# Fitting an antibody to a hydrogenase maturation protease

An arginine sits in a loop of this hydrogenase maturation protease, where the starting antibody meets it with both a tyrosine ring and a backbone hydrogen bond. Around it, the site mixes acidic helical residues with a hydrophobic patch. All structures and binding effects described here are computed, not measured.

Target sequence: MAEGRLHVGIGNPLRRDDGVGPWVAQRLNQTGLRARIWQADGAGLIDLFDTEAALVLIDATRSGAPPGTLTRFDAMATPLPRPLFHNSTHEFGLAEVVEIARRLGRLPARLEVIGIEGADFTPGKGLSTTVRETARRLVSALREAT

Starting antibody Fv: VH: QVQLVQSGAEVKKPGASVKVSCKASGYTFTKYGISWVRQAPGQGLEWMGVIYPNGRTNYAQKLQGRVTMTTDTSTSTAYMELRSLRSDDTAVYYCARIRGLSLHVWGQGTTVTVSS VL: DIQMTQSPSSLSASVGDRVTITCRASEDVLLVLSWYQQKPGKAPKLLIYAASKLATGVPSRFSGSGSGTDFTLTISSLQPEDFATYYCQQALSGFTFGQGTKLEIK

The predicted pose of the binder on its target:
Amino acid sequence: MAEGRLHVGIGNPLRRDDGVGPWVAQRLNQTGLRARIWQADGAGLIDLFDTEAALVLIDATRSGAPPGTLTRFDAMATPLPRPLFHNSTHEFGLAEVVEIARRLGRLPARLEVIGIEGADFTPGKGLSTTVRETARRLVSALREAT
Amino acid sequence: QVQLVQSGAEVKKPGASVKVSCKASGYTFTKYGISWVRQAPGQGLEWMGVIYPNGRTNYAQKLQGRVTMTTDTSTSTAYMELRSLRSDDTAVYYCARIRGLSLHVWGQGTTVTVSS
Amino acid sequence: DIQMTQSPSSLSASVGDRVTITCRASEDVLLVLSWYQQKPGKAPKLLIYAASKLATGVPSRFSGSGSGTDFTLTISSLQPEDFATYYCQQALSGFTFGQGTKLEIK
């Protein structure tokens, strides 16, 4: 049952900075906040929208911005910028999932999306230094906002 | 393990109503929506509507005004009621659990026969 | 509303054949397309979701492809248990199905 906002860390921890979402979610859990890691397909994420009144999604971005750049979007207000969250594998990207859910009337009452610009998306574990620093600050900020 | 078990066959007269139940087990009922699909004899699948865990419904346009879908979370059961029955409502009625955008697990079907 | 048209309505094939079934949507469905198999007297079974992804437990001889409005289900080497009716289904606007394709043994 939803008892407050749920934080969802999206990404692949085996692709360097694409693991930033899961990294943040894991740390939020350690502080007692509601958080989970999302490793399933994007279409399945819509099921969480049906059950949660307030969601914060955390994902890596690839836009050419300086690594570690933090961007926050109110996904209820406007569509996500597709280039920031585009998936190169022909699967549903986060922006597409959110827009499909909007069309279906399946968005939660509140939906925030937080992007952290990645530097390294090659195979392997671990975040680059700059991305990890931003992720740490984000964990602290989300903890203080509760 | 995930299972949807539907109520038994019904015979109804035109103008009556029918309410079909769909009892879920093997998963957390409140995590997924339930869609209803019917199939007239010798015909294809016809989507009827969906009820999501938050209680929102979306009904097929053809059935709007005649169908109501509900859930009882205490018994993990979904219901579909179709009113003002006509002979062309004779069909097998299925419930199916939604996962994402697909109908993942299906009930065994309930035959509803509408005859004068 | 999005209309789904399957082709062909029926076909006969032999064990071992490669079979292709097509599905056309009246508008772009953004890969929100699934394929189902239904055998006589049984509930449908999900085969393919997101246009091309195999559902759990589905044999690899099944594959899905396509995008936009045109989608294809392929069975690479037909087996005796594959004789069934196949349905495509879009989920972008409701959950509407194609009219079905009946695959019969030759």

Numbering runs sequentially along each chain, without an antibody numbering scheme. The heavy chain faces that arginine, target R106, along with D47 and D50, while the light chain covers target E91, F92, I100 and R103. Each round mutates the parent sequence, meaning the best design so far.

## The heavy loops and the hydrophobic patch

What happens when heavy R56S is paired with light L31W? Predicted binding is weaker. In CDR-H2, serine loses the arginine's hydrogen bonds to the backbone of target G105 and L107. In CDR-L1, tryptophan keeps leucine's contact with target F92 and adds I100, but neighboring light V32 loses F92. Either mutation could be responsible.

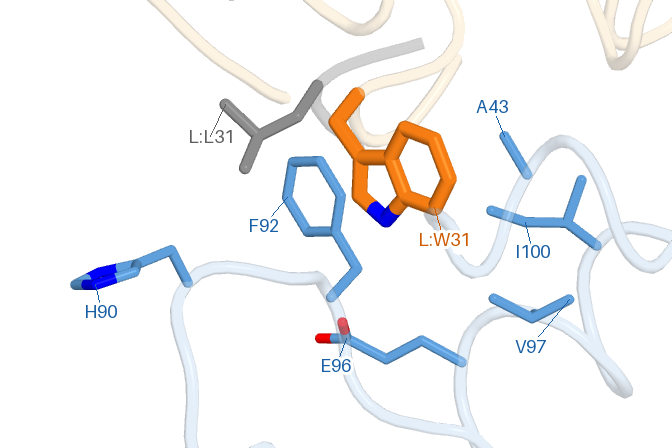
Light L31W near target F92 and I100, with the old side chain in gray, the new one in orange and target residues in blue. Dashes in these pictures mark polar contacts in a single prediction; only those that persist from model to model count as bonds in the text.

How do heavy Y32E and Y52N fare? They score far below the parent sequence. Heavy Y32, in CDR-H1, rested against target D47; glutamate loses that contact, plausibly through charge repulsion. In CDR-H2, asparagine trades tyrosine's packing against target D50 and R106 for a hydrogen bond to the G105 backbone. Heavy P53 also loses target T51.

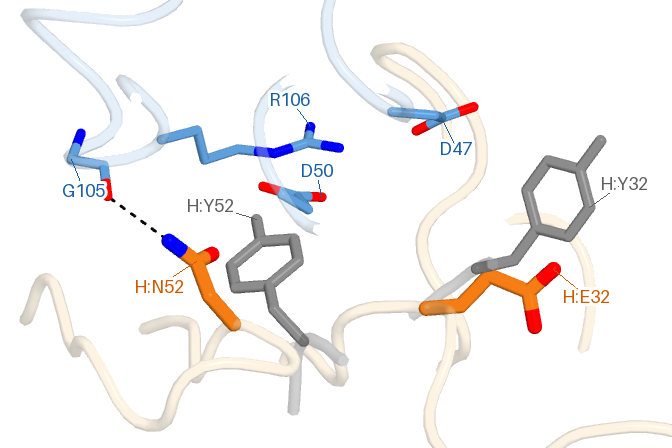
Heavy Y32E and Y52N with target D47, D50, G105 and R106.

Does heavy R99K make a difference? Predicted binding is essentially unchanged, and the mutation is not kept. At this CDR-H3 position, both side chains are positive and only graze target D47.

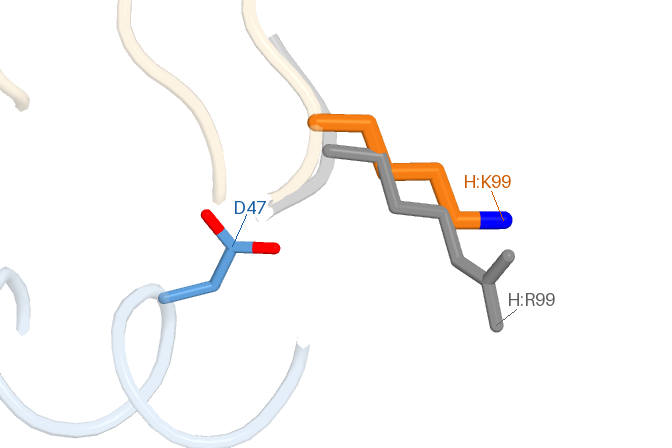
Heavy R99K beside target D47.

What about heavy Y52Q with R56A? The pair is predicted to be very damaging. Glutamine still lies against target R106 but loses D50, and alanine cannot make arginine's hydrogen bonds to the target backbone. CDR-H2 gives up both kinds of contact together, so their costs cannot be separated.

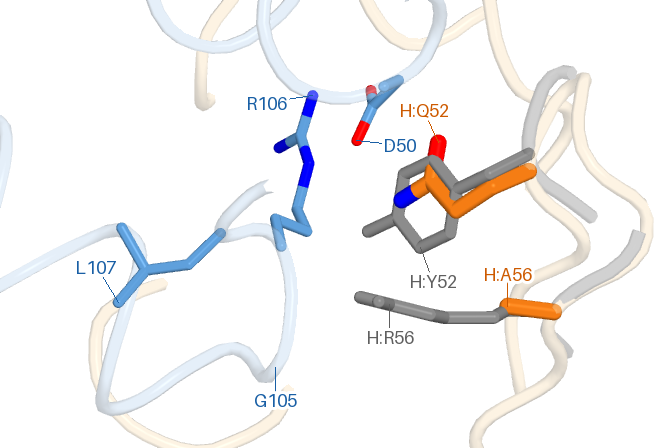
Heavy Y52Q and R56A with target D50, G105, R106 and L107.

What does heavy P53K do alone? The predicted effect is strongly negative. Proline nestled against target D50 and T51, whereas the lysine variant cannot be placed reliably. A positive charge near an aspartate looks attractive, but proline's compact, rigid ring may matter more for the loop's fit.

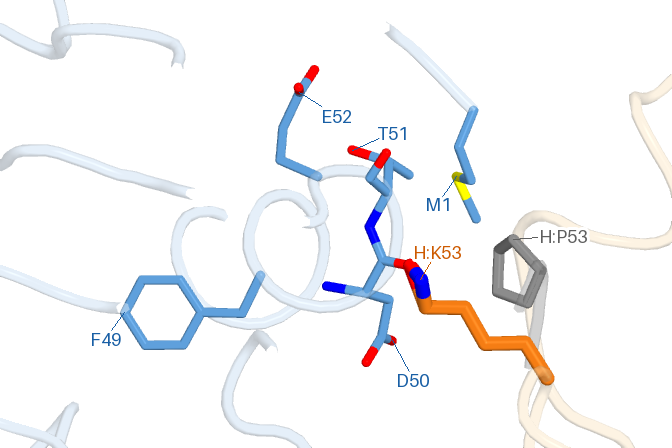
Heavy P53K near target D50, T51 and E52.

How does the interface respond to heavy L101A and light V32T? The pair is predicted to be tolerated, and the parent sequence stays. Alanine loses leucine's hydrophobic contacts with target A43, I46 and I100, while threonine keeps I100 but drops F92. A new salt bridge between heavy R99 and target D41 may offset these losses.

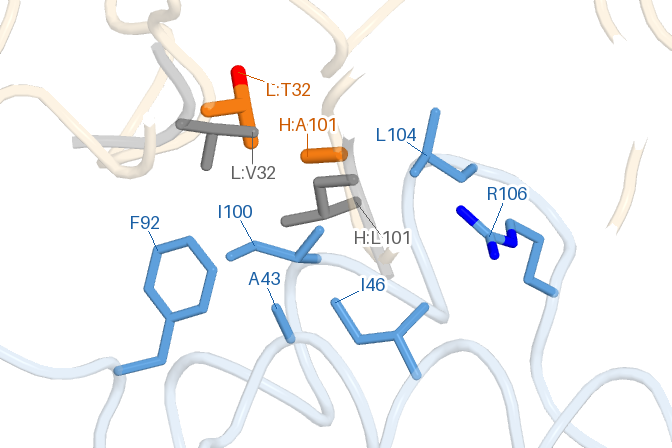
Heavy L101A and light V32T with target A43, I46, F92 and I100.

## CDR-L2 and the third loops

What follows from heavy H104D with light K53F and F95M? Predicted binding is stronger, and all three join the parent sequence. At light position 53, phenylalanine still lies against target E91 but gives up lysine's salt bridge. The other two positions have no lasting target contact before or after. The contacts do not explain the gain, and no single mutation can take the credit.

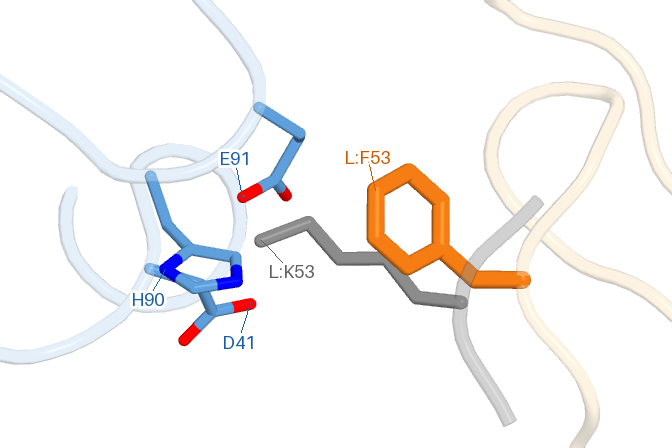
Light K53F near target D41, H90 and E91.

## The heavy chain around target D47, D50 and R106

How do heavy Y52H, N54R and G100F work together? They score far below the new parent sequence. Previously, the tyrosine leaned on target R106, the asparagine skimmed D50, and the glycine backbone hydrogen-bonded to D47 and R106. The variant has no dependable modelled position. A bulky ring may not fit where glycine did, though the other mutations could contribute.

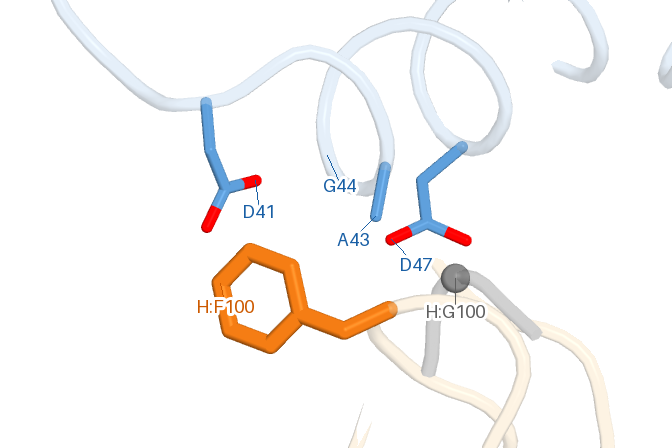
Heavy G100F near target A43, G44 and D47.

Does heavy T30L change anything? The predicted effect is neutral, so threonine stays. Both residues only brush target T51, which presumably leaves leucine little surface to bury.

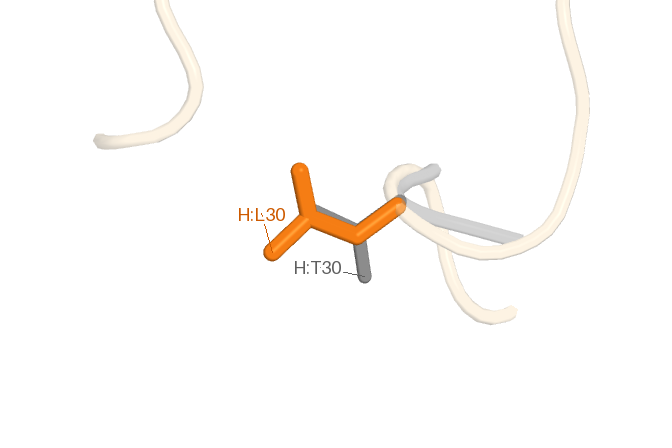
Heavy T30L, with no target residue near enough to draw.

What comes of combining heavy Y52L, N54D and R99K? Predicted binding is weaker, although the contacts look alike. Leucine still meets target R106, and the other two positions remain at the fringes of D50 and D47. Since heavy R99K was neutral earlier, the likelier causes are losing the aromatic ring or placing an acid near target D50.

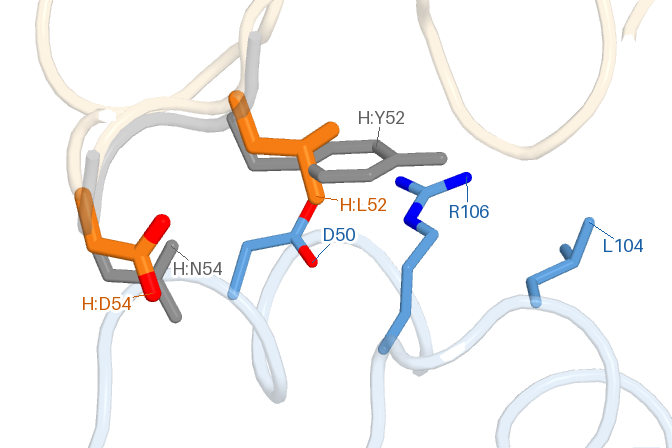
Heavy Y52L and N54D with target D50, L104 and R106.

And heavy I98L on its own? It is predicted to be advantageous and is carried forward. Both isomers make only glancing contact with target D47 and R106, so the contacts offer no explanation. Moving the side chain's branch point may help CDR-H3 settle.

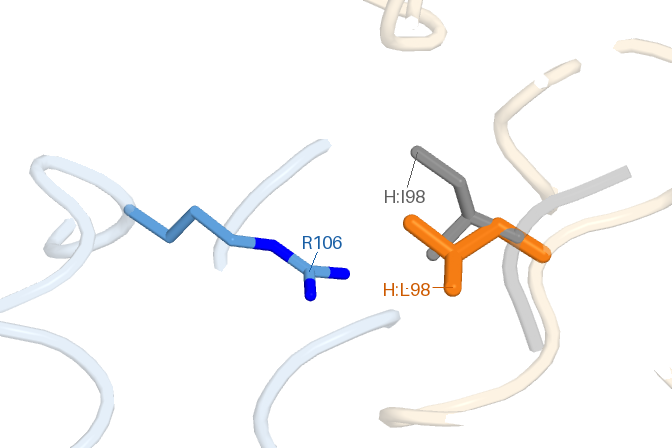
Heavy I98L beside target R106.

What is the effect of heavy Y32F? It scores level with the parent sequence and is not adopted. Phenylalanine rests on target D47 as tyrosine did, suggesting that the hydroxyl adds little.

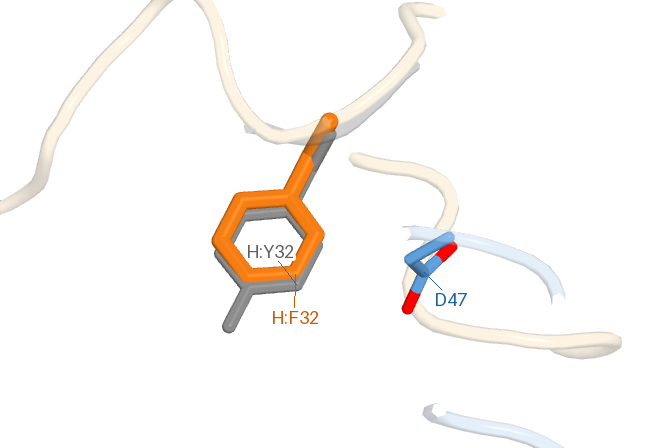
Heavy Y32F beside target D47.

## CDR-L1, CDR-L3 and the heavy-chain rim

Where does heavy N54G with light L31K lead? The pair scores above the parent sequence, and both mutations are kept. Glycine gives up faint contacts with target M1 and D50. Lysine preserves leucine's packing against target F92, and light L30 gains contact with I100. Lysine's hydrocarbon stem and charged tip may suit a ring near the acidic target residues E91 and E96, though glycine could also help.

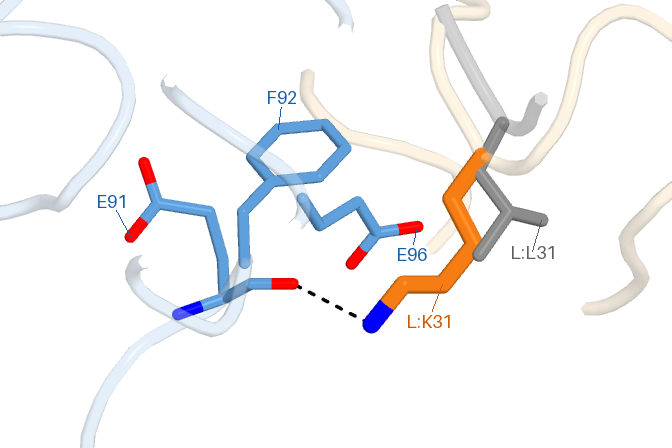
Light L31K with target E91, F92 and E96.

What if light K31L restores the leucine, alongside light L92W? The predicted effect is negative. Leucine still meets target F92. In CDR-L3, tryptophan retains contact with target I100 and R103 and adds a backbone hydrogen bond to R103, yet light L30 loses I100. This fits a benefit from light K31, but tryptophan's bulk is another possible cause.

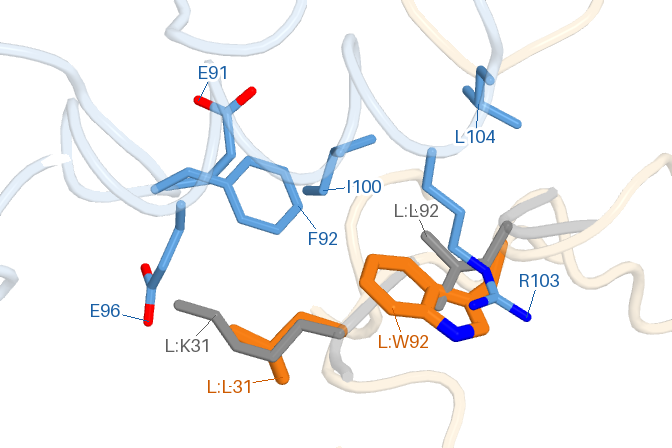
Light K31L and L92W with target F92, I100 and R103.

How do heavy T30K and P53R compare with the parent sequence? They score below it. Lysine loses threonine's marginal contact with target T51. Arginine keeps proline's partners, adds packing against target D47, and hydrogen-bonds to T51 and the D47 backbone. Light Y49 also gains target E91. However, heavy Y32 loses target D47, light L30 loses target I100, and heavy R56 approaches the like charge of target R106. These disturbances may outweigh the new contacts.

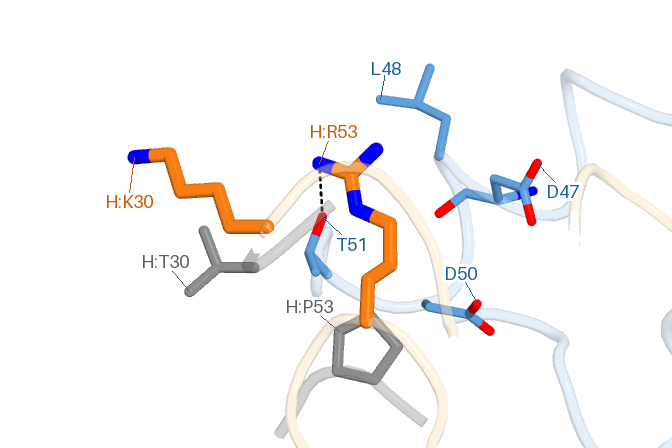
Heavy T30K and P53R with target D47, D50 and T51.

Does light D28Q matter? Predicted binding holds steady, and aspartate stays. It was only just in reach of target R103, and glutamine makes no lasting contact, so this charge seems to contribute little.

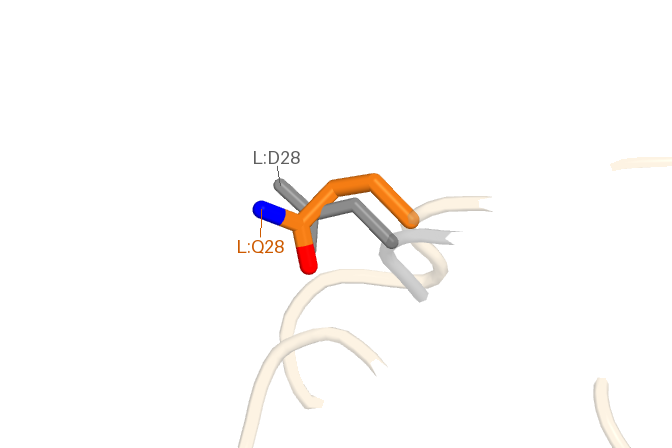
Light D28Q, with no target residue within drawing range.

What do heavy Y32L and light L92Y do together? They are predicted to be tolerated, with no gain, and are not kept. Leucine takes over the contact with target D47. The new tyrosine lies against target I100 and R103 and adds a backbone hydrogen bond to R103, as tryptophan did.

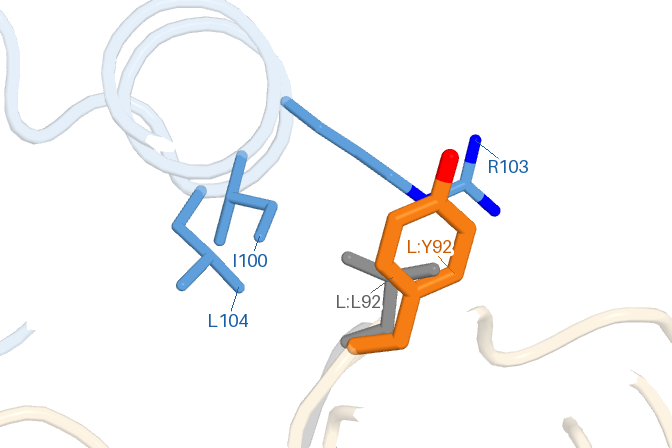
Light L92Y with target I100, R103 and L104.

## The whole interface

The best design carries heavy N54G, I98L and H104D with light L31K, K53F and F95M. Its predicted binding is far stronger than the starting antibody's, and its interface is modelled with confidence.

Final sequence: VH: QVQLVQSGAEVKKPGASVKVSCKASGYTFTKYGISWVRQAPGQGLEWMGVIYPGGRTNYAQKLQGRVTMTTDTSTSTAYMELRSLRSDDTAVYYCARLRGLSLDVWGQGTTVTVSS VL: DIQMTQSPSSLSASVGDRVTITCRASEDVLKVLSWYQQKPGKAPKLLIYAASFLATGVPSRFSGSGSGTDFTLTISSLQPEDFATYYCQQALSGMTFGQGTKLEIK

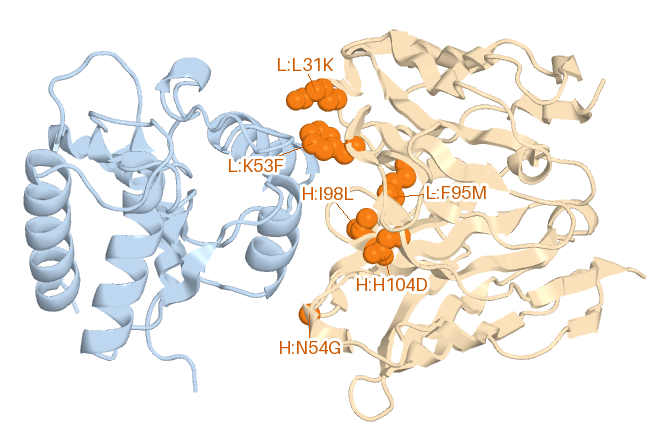
The final complex, with the target in pale blue, the antibody in pale orange and side chains that differ from the start as orange spheres.

On the heavy chain, the predictions favor keeping Y52 against target R106, P53 against target D50 and T51, R56 reaching the target backbone, and G100 bonding to target D47 and R106. Every round that replaces one of these scores lower, although only heavy P53 is tested alone. Heavy position 98 prefers leucine to isoleucine, and heavy position 32 appears to accept an aromatic ring or leucine.

Over target F92 and I100, the predictions favor hydrocarbon contact from light L30, V32 and L92 and heavy L101, with some room for smaller side chains. Lysine at light position 31 and phenylalanine at light position 53 each belong to a favorable combination.

The models argue against long basic side chains at heavy position 53 and, less directly, against acids facing target D47 or D50, bulk at heavy position 100, and tryptophan at light positions 31 and 92. Extra contacts do not reliably strengthen predicted binding, especially when neighboring residues lose theirs.